The target is the C2 DOCK-type domain of mouse Dedicator of cytokinesis protein 7.

Target sequence: RNLLYIYPQSLNFANRQGSARNITVKVQFMYGEDPSNAMPVIFGKSSCSEFSKEAYTAVVYHNRSPDFHEEIKVKLPATLTDHHHLLFTFYHVSCQQKQNTPLETPVGYTWIPMLQNGRLKTGQFCLPVSLEKPPQAYSVLSPEVPLPGMKWVDNHKGVFNVEVVAV

Starting minibinder sequence: GIRENWERLFELLRENNPEWERYVREVYRRYLESGPPSRKLRKLEALESWVRKSGSLKSEIRRELIWIIRELKRRVRAQ

In silico complex, binder last:
């Protein structure tokens, strides 16, 4: 098990209040919850020899329920711990009328802890998406177990389909 | 002991905040799955942080929960 393939498939924001219509998904492989803890383990799509700390899907414009067609390849660390998880951040991308400053606004968050009962967590997921930035130490639990008082798209129903395959 | 302190958390929440009791029972499950004390402490530290920042818990209940969680941390460190 040296590689992880991540396939974002679809998102359903039809029941999300607001104007999120131009959607991209940022994918990060995290060690801990601090934003600086994104690991540089994502393979690039070009001749770039460097690993990236993040990958974005193509922006799907004018669609509150986009389908995605990305394959994101991750080099797994030799040892996985309960600090390791995938973090998905959903952004609305505003069309810029002013020079060179498109606005990316975070509109949702979800995650997958890499280990459950000591085993790598893979397969098909339909995840709930949090409207709010995840709280400190969020990766201790999966998003299916909602922290009291957190706000979720469509009352915590699963809205993000993603497949995770280990090779 | 440690188990008794977890049961005190559940009992306190059952009477006052059933939604929180469900959540804390899931944290307990993850705590039990943790092998070494350092990973168990991570779960307790996370729980303490969430309780401390909660707006849905009465101040009295929050303080009592935090006291129990700190006692759990102390006992786990002593293992």
């Amino acid at each position: 098990r040296n590689l992880l393939y991540i396939y974002p498939q679809s998102l359903n924001f039809a029941n999300r209040q607001g104007s999120a219509r131009n959607i991209t998904v940022k994918v990060q492989f995290m060690y801990g919850e601090d934003p600086s803890n994104a690991m540089p383990v994502i393979f690039g799509k070009s001749s770039c020899s460097e690993f990236s700390k993040e990958a974005y899907t193509a922006v799907v414009y004018h669609n509150r329920s986009p389908d995605f067609h990305e394959e994101i390849k991750v080099k797994l660390p030799a040892t996985l711990t309960d600090h390791h998880h995938l973090l998905f951040t959903f952004y609305h991308v505003s069309c810029q009328q002013k020079q060179n400053t498109p606005l990316e606004t975070p509109v949702g968050y979800t995650w997958i802890p890499m280990l459950q009962n000591g085993r790598l967590k893979t397969g098909q997921f339909c995840l709930p998406v949090s409207l709010e930035k995840p709280p400190q130490a969020y990766s201790v639990l999966s998003p299916e177990v909602p922290l009291p008082g957190m706000k979720w798209v469509d009352n915590h129903k699963g809205v993000f389909n993603v497949e995770v395959v280990a090779v | 002991g440690i188990r008794e302190n977890w049961e005190r958390l559940f009992e306190l929440l059952r009477e006052n905040n059933p939604e929180w009791e469900r959540y804390v029972r899931e944290v307990y499950r993850r705590y039990l799955e943790s092998g070494p004390p350092s990973r168990k402490l991570r779960k307790l530290e996370a729980l303490e942080s969430w309780v401390r920042k909660s707006g849905s818990l009465k101040s009295e209940i929050r303080r009592e929960l935090i006291w129990i969680i700190r006692e759990l941390k102390r006992r786990v460190r002593a293992q």

All structures and outcomes described here were predicted by computation, and none was measured in a binding experiment.

## Variant 1: position 42

The starting design was the first template. Binder arginine 42, which formed a salt bridge with target Glu33 and hydrogen bonds with His83 and Ser139, was changed to tyrosine. The predicted effect was probably negative, and the template stayed. Tyr42 hydrogen-bonded to target Glu33 and lay against Asp82, His83 and Val140, but a neutral ring may suit this acidic patch less well.

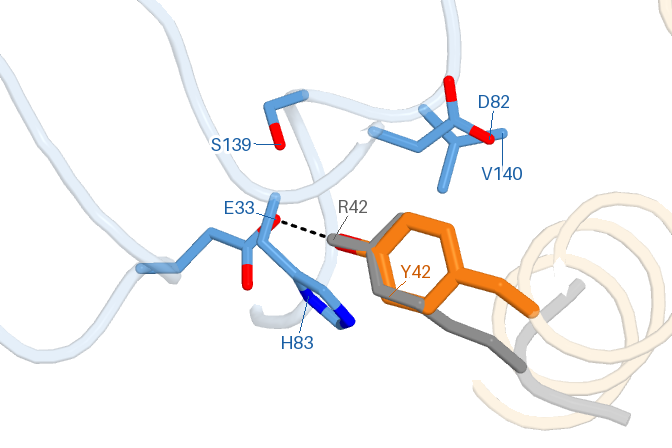
Arginine 42 to tyrosine near target Glu33, Asp82 and His83, with the old side chain gray, the new one orange and target residues blue. Here and below, any dashes link polar atoms that lie close in one sampled model; the description keeps to bonds found in a majority of the models.

## Variant 2: position 27

Binder valine 27, which only grazed target Leu141, was changed to phenylalanine. The result was a large predicted loss. No reliable binding arrangement emerged, so crowding by the larger ring is only a possible explanation.

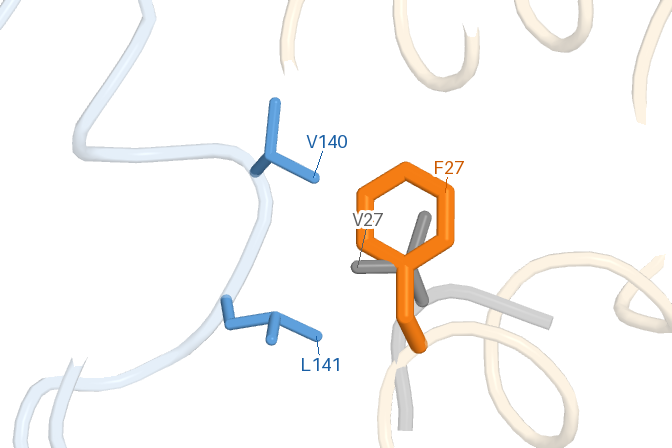
Valine 27 to phenylalanine, with target Val140 and Leu141.

## Variant 3: positions 19 and 43

Two binder mutations came together: glutamate 19 to leucine and lysine 43 to tyrosine. Glu19 had touched target Pro148, while Lys43 had paired with target Asp82 and touched Val140. The variant was predicted to bind worse. The binder sat differently, with Leu19 on target Val145 and Tyr43 against target Ala137 and hydrogen-bonded to His83. Losing the lysine's salt bridge may have contributed.

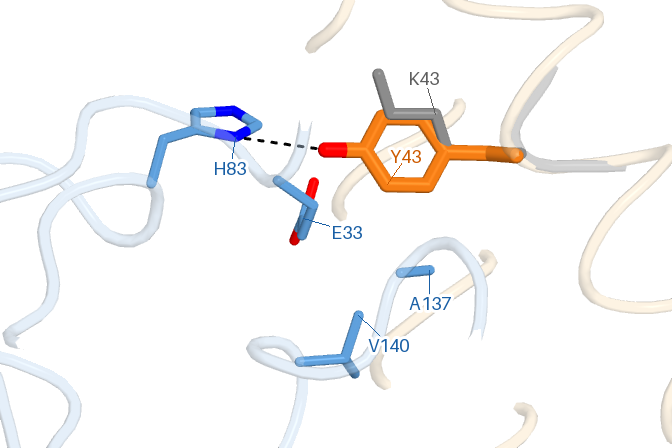
Lysine 43 to tyrosine near target His83, Ala137 and Val140, with the old binder overlaid on the new pose.

## Variant 4: positions 23, 39 and 49

The binder mutations were tyrosine 23 to alanine, arginine 39 to serine and serine 49 to tyrosine. Tyr23 had covered target Leu141 and the loop from Val145 to Pro148. Arg39 had only brushed target Thr81 and Asp82, as Ser49 had Gln136. The calculation favored this variant, which became the template.

The binder shifted, leaving Ala23 on target Pro146, Tyr49 on Ala137 and Ser39 in marginal contact. Binder Glu26, Val27 and Arg30 gained contacts along target Glu144 to Pro146, although Arg42 lost its salt bridge to target Glu33. The new seating may have fitted better overall, but no single mutation can be credited.

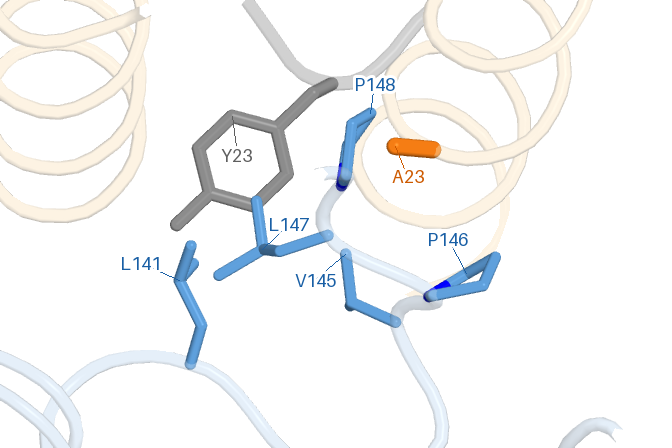
Tyrosine 23 to alanine, with target Leu141 and Val145 to Pro148.

## Variant 5: positions 23, 42 and 46

This variant changed binder alanine 23 to valine, arginine 42 to lysine and alanine 46 to methionine. On the target, Ala23 had touched Pro146, Arg42 had engaged Asp82, His83 and Val140, and Ala46 had rested on Val140 and Leu141. The combination was inferior by the score. In a shifted pose, Val23 met target Leu147, Met46 met Ala137 and Val140, and Lys42 kept only His83. The lost salt bridge to Asp82 or the added bulk could be responsible.

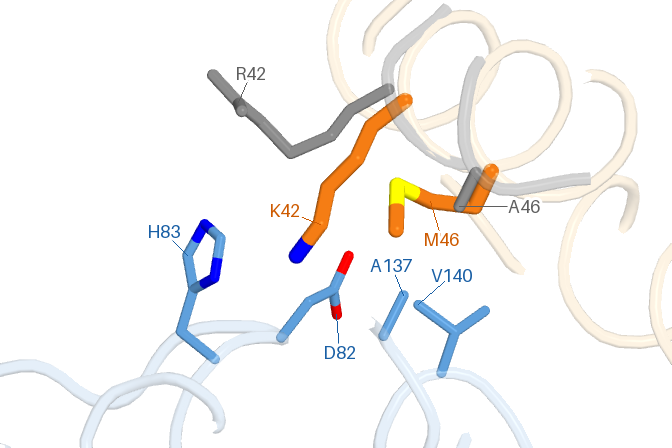
Arginine 42 to lysine and alanine 46 to methionine near target Asp82, His83, Ala137 and Val140, with the old binder overlaid on the new pose.

## Variant 6: position 43

Binder lysine 43 was changed to phenylalanine. The lysine had formed a salt bridge with target Asp82, hydrogen-bonded to the Val140 backbone and touched Leu141. The mutation was strongly disfavored by the calculation, and the binder could not be placed with confidence. Phenylalanine can make neither polar interaction, which likely explains the loss.

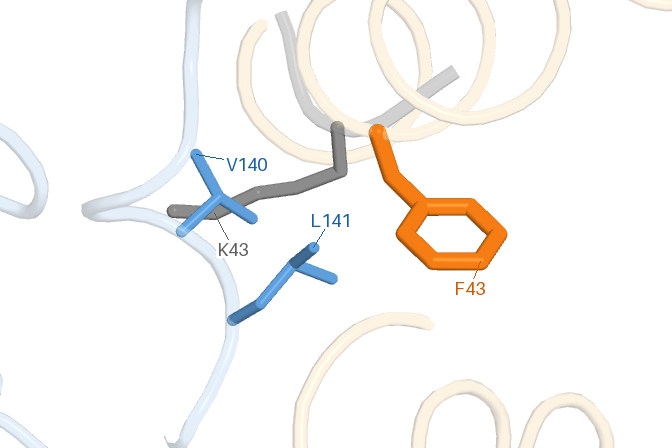
Lysine 43 to phenylalanine near target Val140 and Leu141, with the old binder overlaid on the new pose.

## Variant 7: position 30

Binder arginine 30, then paired with target Glu144, was changed to lysine. Predicted binding was about the same, and the template kept arginine. Lys30 hydrogen-bonded to the backbone of target Val140. As the binder shifted, its Arg22 gained contacts with target Glu144 and Val145 while its Val27 lost others, an exchange that may have balanced out.

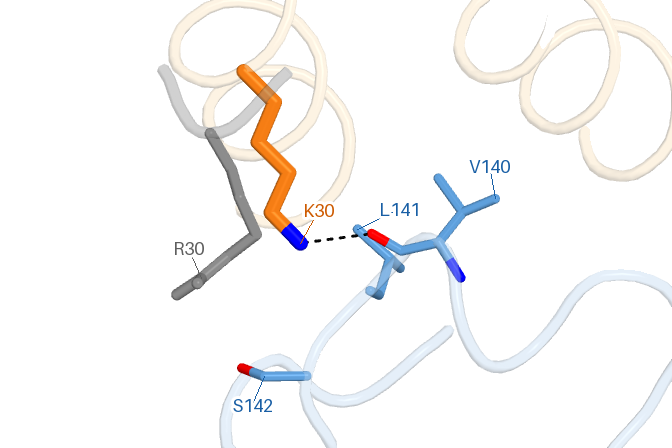
Arginine 30 to lysine near target Val140, Leu141 and Ser142, with the old binder overlaid on the new pose.

## Variant 8: position 23

Binder alanine 23, in contact with target Pro146, was changed to tryptophan. The predicted effect was neutral, and alanine stayed. Trp23 spread over target Leu141 and Val145 to Pro148 and hydrogen-bonded to the Pro146 backbone. Binder Glu26, Val27 and Arg30 each gave up a contact with that loop, so the ring may have replaced packing as much as it added any.

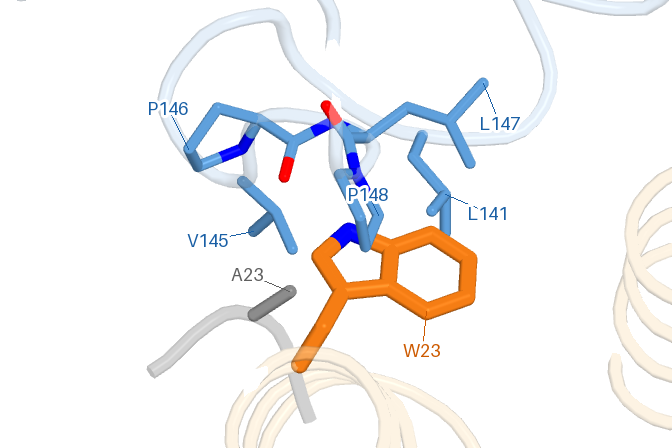
Alanine 23 to tryptophan, with target Leu141 and Val145 to Pro148.

## Variant 9: positions 23 and 36

The binder mutations were alanine 23 to arginine and proline 36 to aspartate. Ala23 had touched target Pro146, and Pro36, in the loop between binder helices 2 and 3, had lain against target Asn117 and Gly118. The pair gave a predicted gain and was carried forward.

Arg23 reached target Val145 and Pro148 and hydrogen-bonded to the Pro146 backbone, while Asp36 had no lasting target contact. A shift let binder Ser39 hydrogen-bond to target Asp82, and binder Arg22 to the backbone of target Glu144. These bonds may have helped, though this variant did not separate the two mutations.

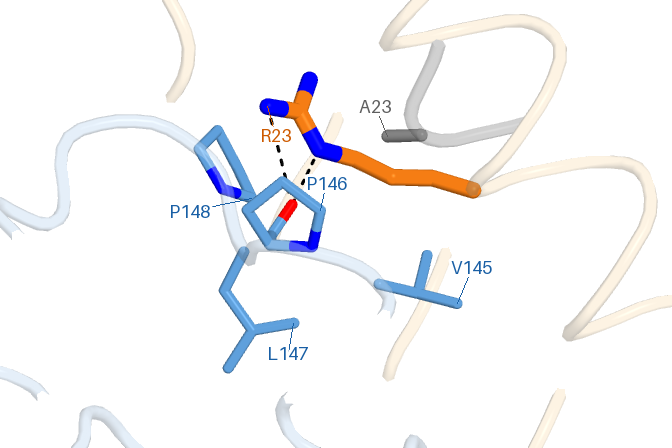
Alanine 23 to arginine, with target Val145 to Pro148.

## Variant 10: positions 23 and 42

This variant changed binder arginine 23 to isoleucine and arginine 42 to asparagine. Arg23 had contacted target Val145, Pro146 and Pro148, and Arg42 had engaged target Glu33, Asp82, His83, Ser139 and Val140. The variant was roughly level with the template by the score and was not adopted. Ile23 lay on target Leu147 and Pro148, Asn42 touched only His83, and binder Tyr49 gained a hydrogen bond to target Gln136. Those new contacts may have offset the loss of the arginines' polar bonds.

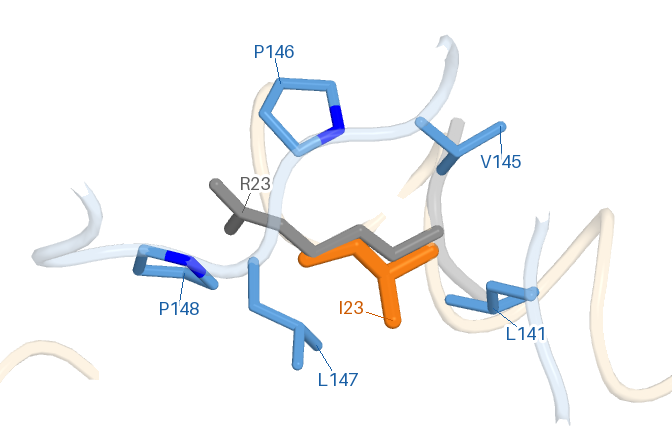
Arginine 23 to isoleucine, with target Leu141 and Val145 to Pro148.

## Variant 11: positions 23, 30 and 39

The binder mutations were arginine 23 to glutamate, arginine 30 to isoleucine and serine 39 to asparagine. All three had hydrogen-bonded to the target: Arg23 to the Pro146 backbone, Arg30 to Ser142 and the Val140 backbone, and Ser39 to Asp82. The variant was predicted to bind far worse and gave no dependable pose. Neither new side chain at 23 or 30 would normally donate a hydrogen bond, which is one plausible cause.

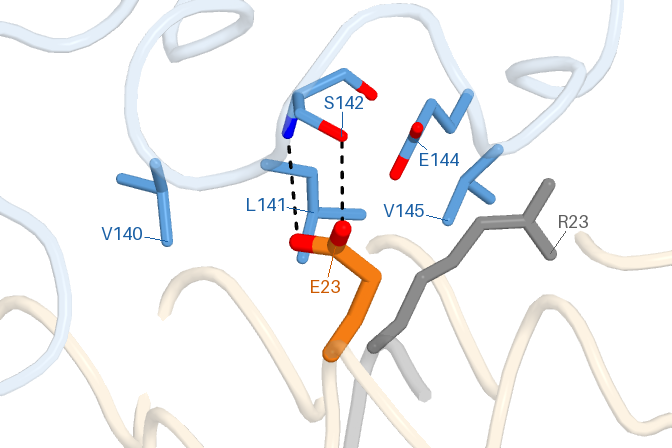
Arginine 23 to glutamate near target Leu141, Glu144 and Val145, with the old binder overlaid on the new pose.

## Variant 12: position 67

Binder tryptophan 67, on helix 4 and without persistent target contact, was changed to glutamate. The predicted effect was positive, and the mutation joined the template. Glu67 also stayed off the target. Binder Glu33 gained a hydrogen bond to the backbone of target Asn117, while binder Arg23 and Lys43 lost some packing. The contacts do not clearly explain the gain.

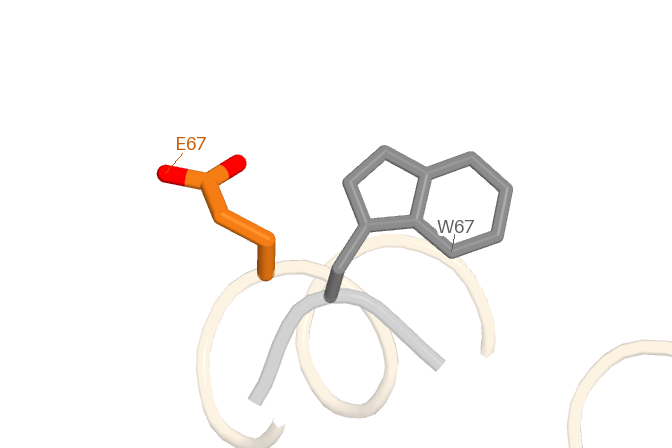
Tryptophan 67 to glutamate, with no target residue close enough to draw.

## Variant 13: positions 22, 27 and 42

This variant changed binder arginine 22 to methionine, valine 27 to isoleucine and arginine 42 to glutamine. Arg22 had contacted target Glu144 and Val145, and Val27 had touched Leu141. Arg42 had formed salt bridges with target Glu33 and Asp82 and hydrogen bonds with His83 and Ser139. A large predicted loss followed.

Met22 moved to target Pro146, Ile27 stayed on Leu141, and Gln42 kept only His83. Binder Ser39 also lost its bond to target Asp82. A weaker hold on the acidic patch may have contributed, but variant 10 had tolerated losing Arg42, so the other mutations may matter too.

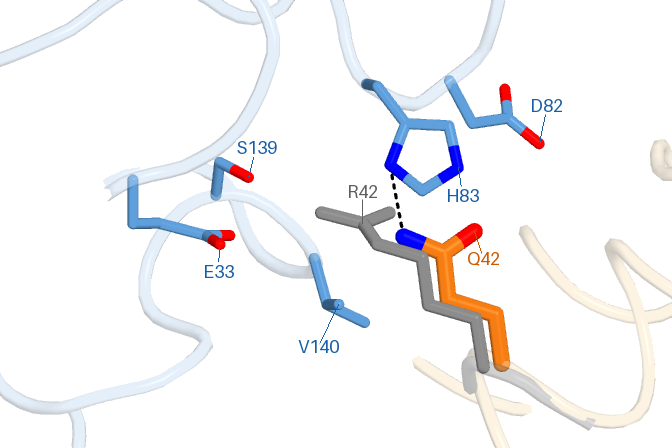
Arginine 42 to glutamine, with target Glu33, Asp82, His83 and Ser139.

## Variant 14: positions 43, 50 and 58

The binder mutations were lysine 43 to isoleucine, tryptophan 50 to histidine and lysine 58 to arginine. Lys43 had paired with target Asp82. Trp50 had hydrogen-bonded to the backbone of target Gln136 and nestled against Ala137, Val140, Leu141 and Leu147, while Lys58, in a binder loop, had no stable target contact. The variant was far inferior by the score, and its placement was uncertain. Removing a salt bridge and a broad hydrophobic contact together was probably too costly.

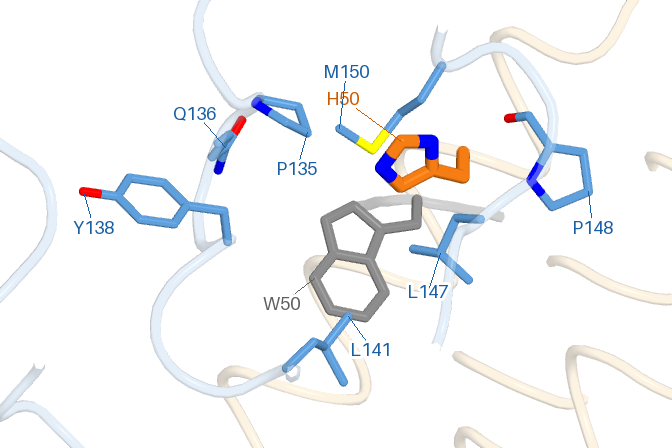
Tryptophan 50 to histidine, with target Gln136, Leu141 and Leu147.

## Variant 15: position 23

Binder arginine 23, which hydrogen-bonded to the backbone of target Pro146 and touched Pro148, was changed to alanine. This variant was predicted to bind better and became the template. Ala23 only skimmed the target, but binder Glu19, Trp20 and Lys43 gained packing on target Pro148, Leu147 and Val140, respectively. In this setting, a small residue may have let its neighbors settle closer. The result also suggests that Arg23 was not necessarily behind the gain in variant 9.

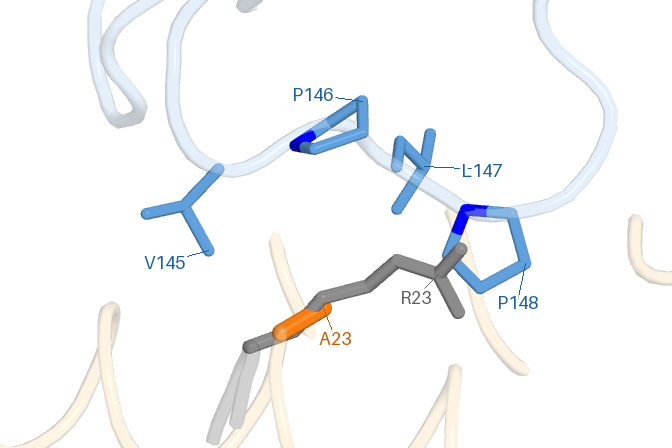
Arginine 23 to alanine, with target Val145 to Pro148.

## Variant 16: positions 23, 42 and 43

This variant changed binder alanine 23 to tyrosine, arginine 42 to asparagine and lysine 43 to asparagine. Ala23 had made little contact, Arg42 had paired with target Glu33 and Asp82, and Lys43 with Asp82. The predicted effect was strongly negative. Tyr23 covered target Leu141, Val145, Leu147 and Pro148, but Asn42 touched only His83 and Asn43 scarcely reached Val140. Losing both positive charges is a likely cause, even though binder Arg30 picked up a salt bridge to target Asp82.

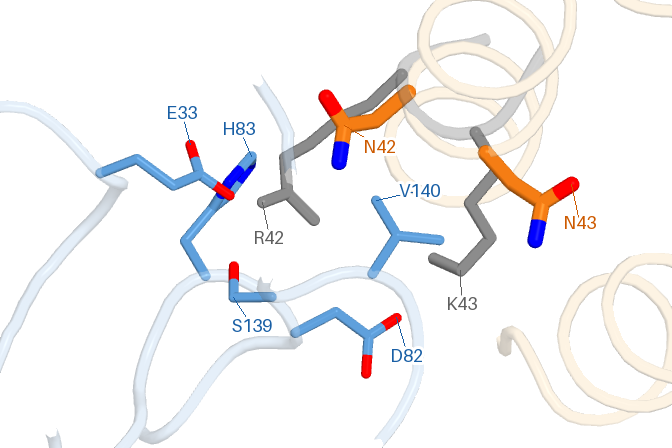
Arginine 42 to asparagine and lysine 43 to asparagine, with target Glu33, Asp82, His83 and Val140.

## Variant 17: positions 23, 49 and 50

The binder mutations were alanine 23 to arginine, tyrosine 49 to arginine and tryptophan 50 to histidine. Ala23 had lightly touched the target loop, Tyr49 and Trp50 had hydrogen-bonded to target Gln136, and Trp50 had covered Ala137, Val140, Leu141 and Leu147. The calculation heavily disfavored the variant.

Arg23 again bonded to the backbone of target Pro146, and Arg49 touched Gln136 without a hydrogen bond. His50 contacted target Ala137 and Leu147 but missed Val140 and Leu141. The smaller, more polar ring may cover this patch poorly, though it was never tested alone.

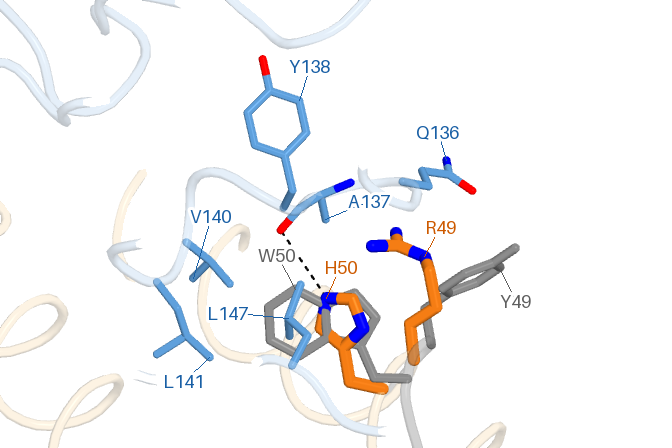
Tryptophan 50 to histidine and tyrosine 49 to arginine, with target Gln136, Ala137, Val140, Leu141 and Leu147.

## The final design and what the predictions favor

Variant 15 was the best design overall and was predicted to bind far better than the start, with a confidently modelled interface. It carried tyrosine 23 to alanine, proline 36 to aspartate, arginine 39 to serine, serine 49 to tyrosine and tryptophan 67 to glutamate.

Final sequence: GIRENWERLFELLRENNPEWERAVREVYRRYLESGDPSSKLRKLEALEYWVRKSGSLKSEIRRELIEIIRELKRRVRAQ

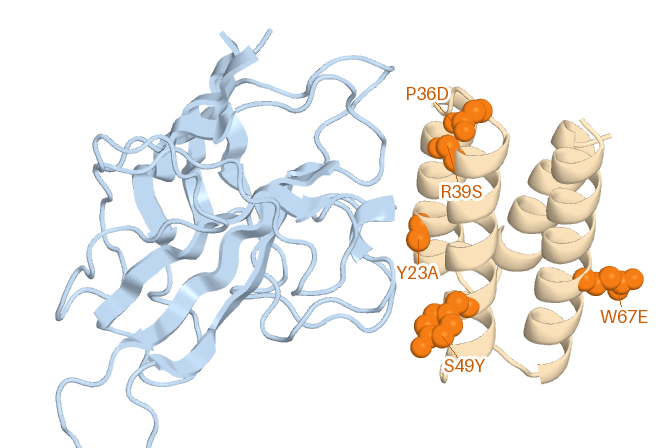
The final complex, with the target pale blue, the binder pale orange and side chains that differ from the start as orange spheres.

On binder helix 3, the predictions favored long, positive side chains facing the acidic patch: Lys43 for target Asp82, and Arg42 for target Glu33, Asp82, His83 and Ser139. Binder Ser39 added a hydrogen bond to Asp82. Further along, they favored keeping the large ring of Trp50 over target Ala137, Val140, Leu141 and Leu147, flanked in the binder by a small Ala46 and by Tyr49, which bonded to target Gln136.

On binder helix 2, Glu19, Trp20, Glu26 and Val27 lined the target loop from Leu141 to Pro148. Position 30 accepted either arginine or lysine as a donor to the target backbone. Alanine sufficed at 23, where tryptophan's extra contacts brought no predicted gain. Away from the interface, glutamate was favored over tryptophan at 67.

The predictions argued most directly against phenylalanine at binder position 27 or 43 and, less firmly, tyrosine at 42. On the evidence of combined mutations only, they also disfavored histidine at 50 and removing both positive charges at 42 and 43.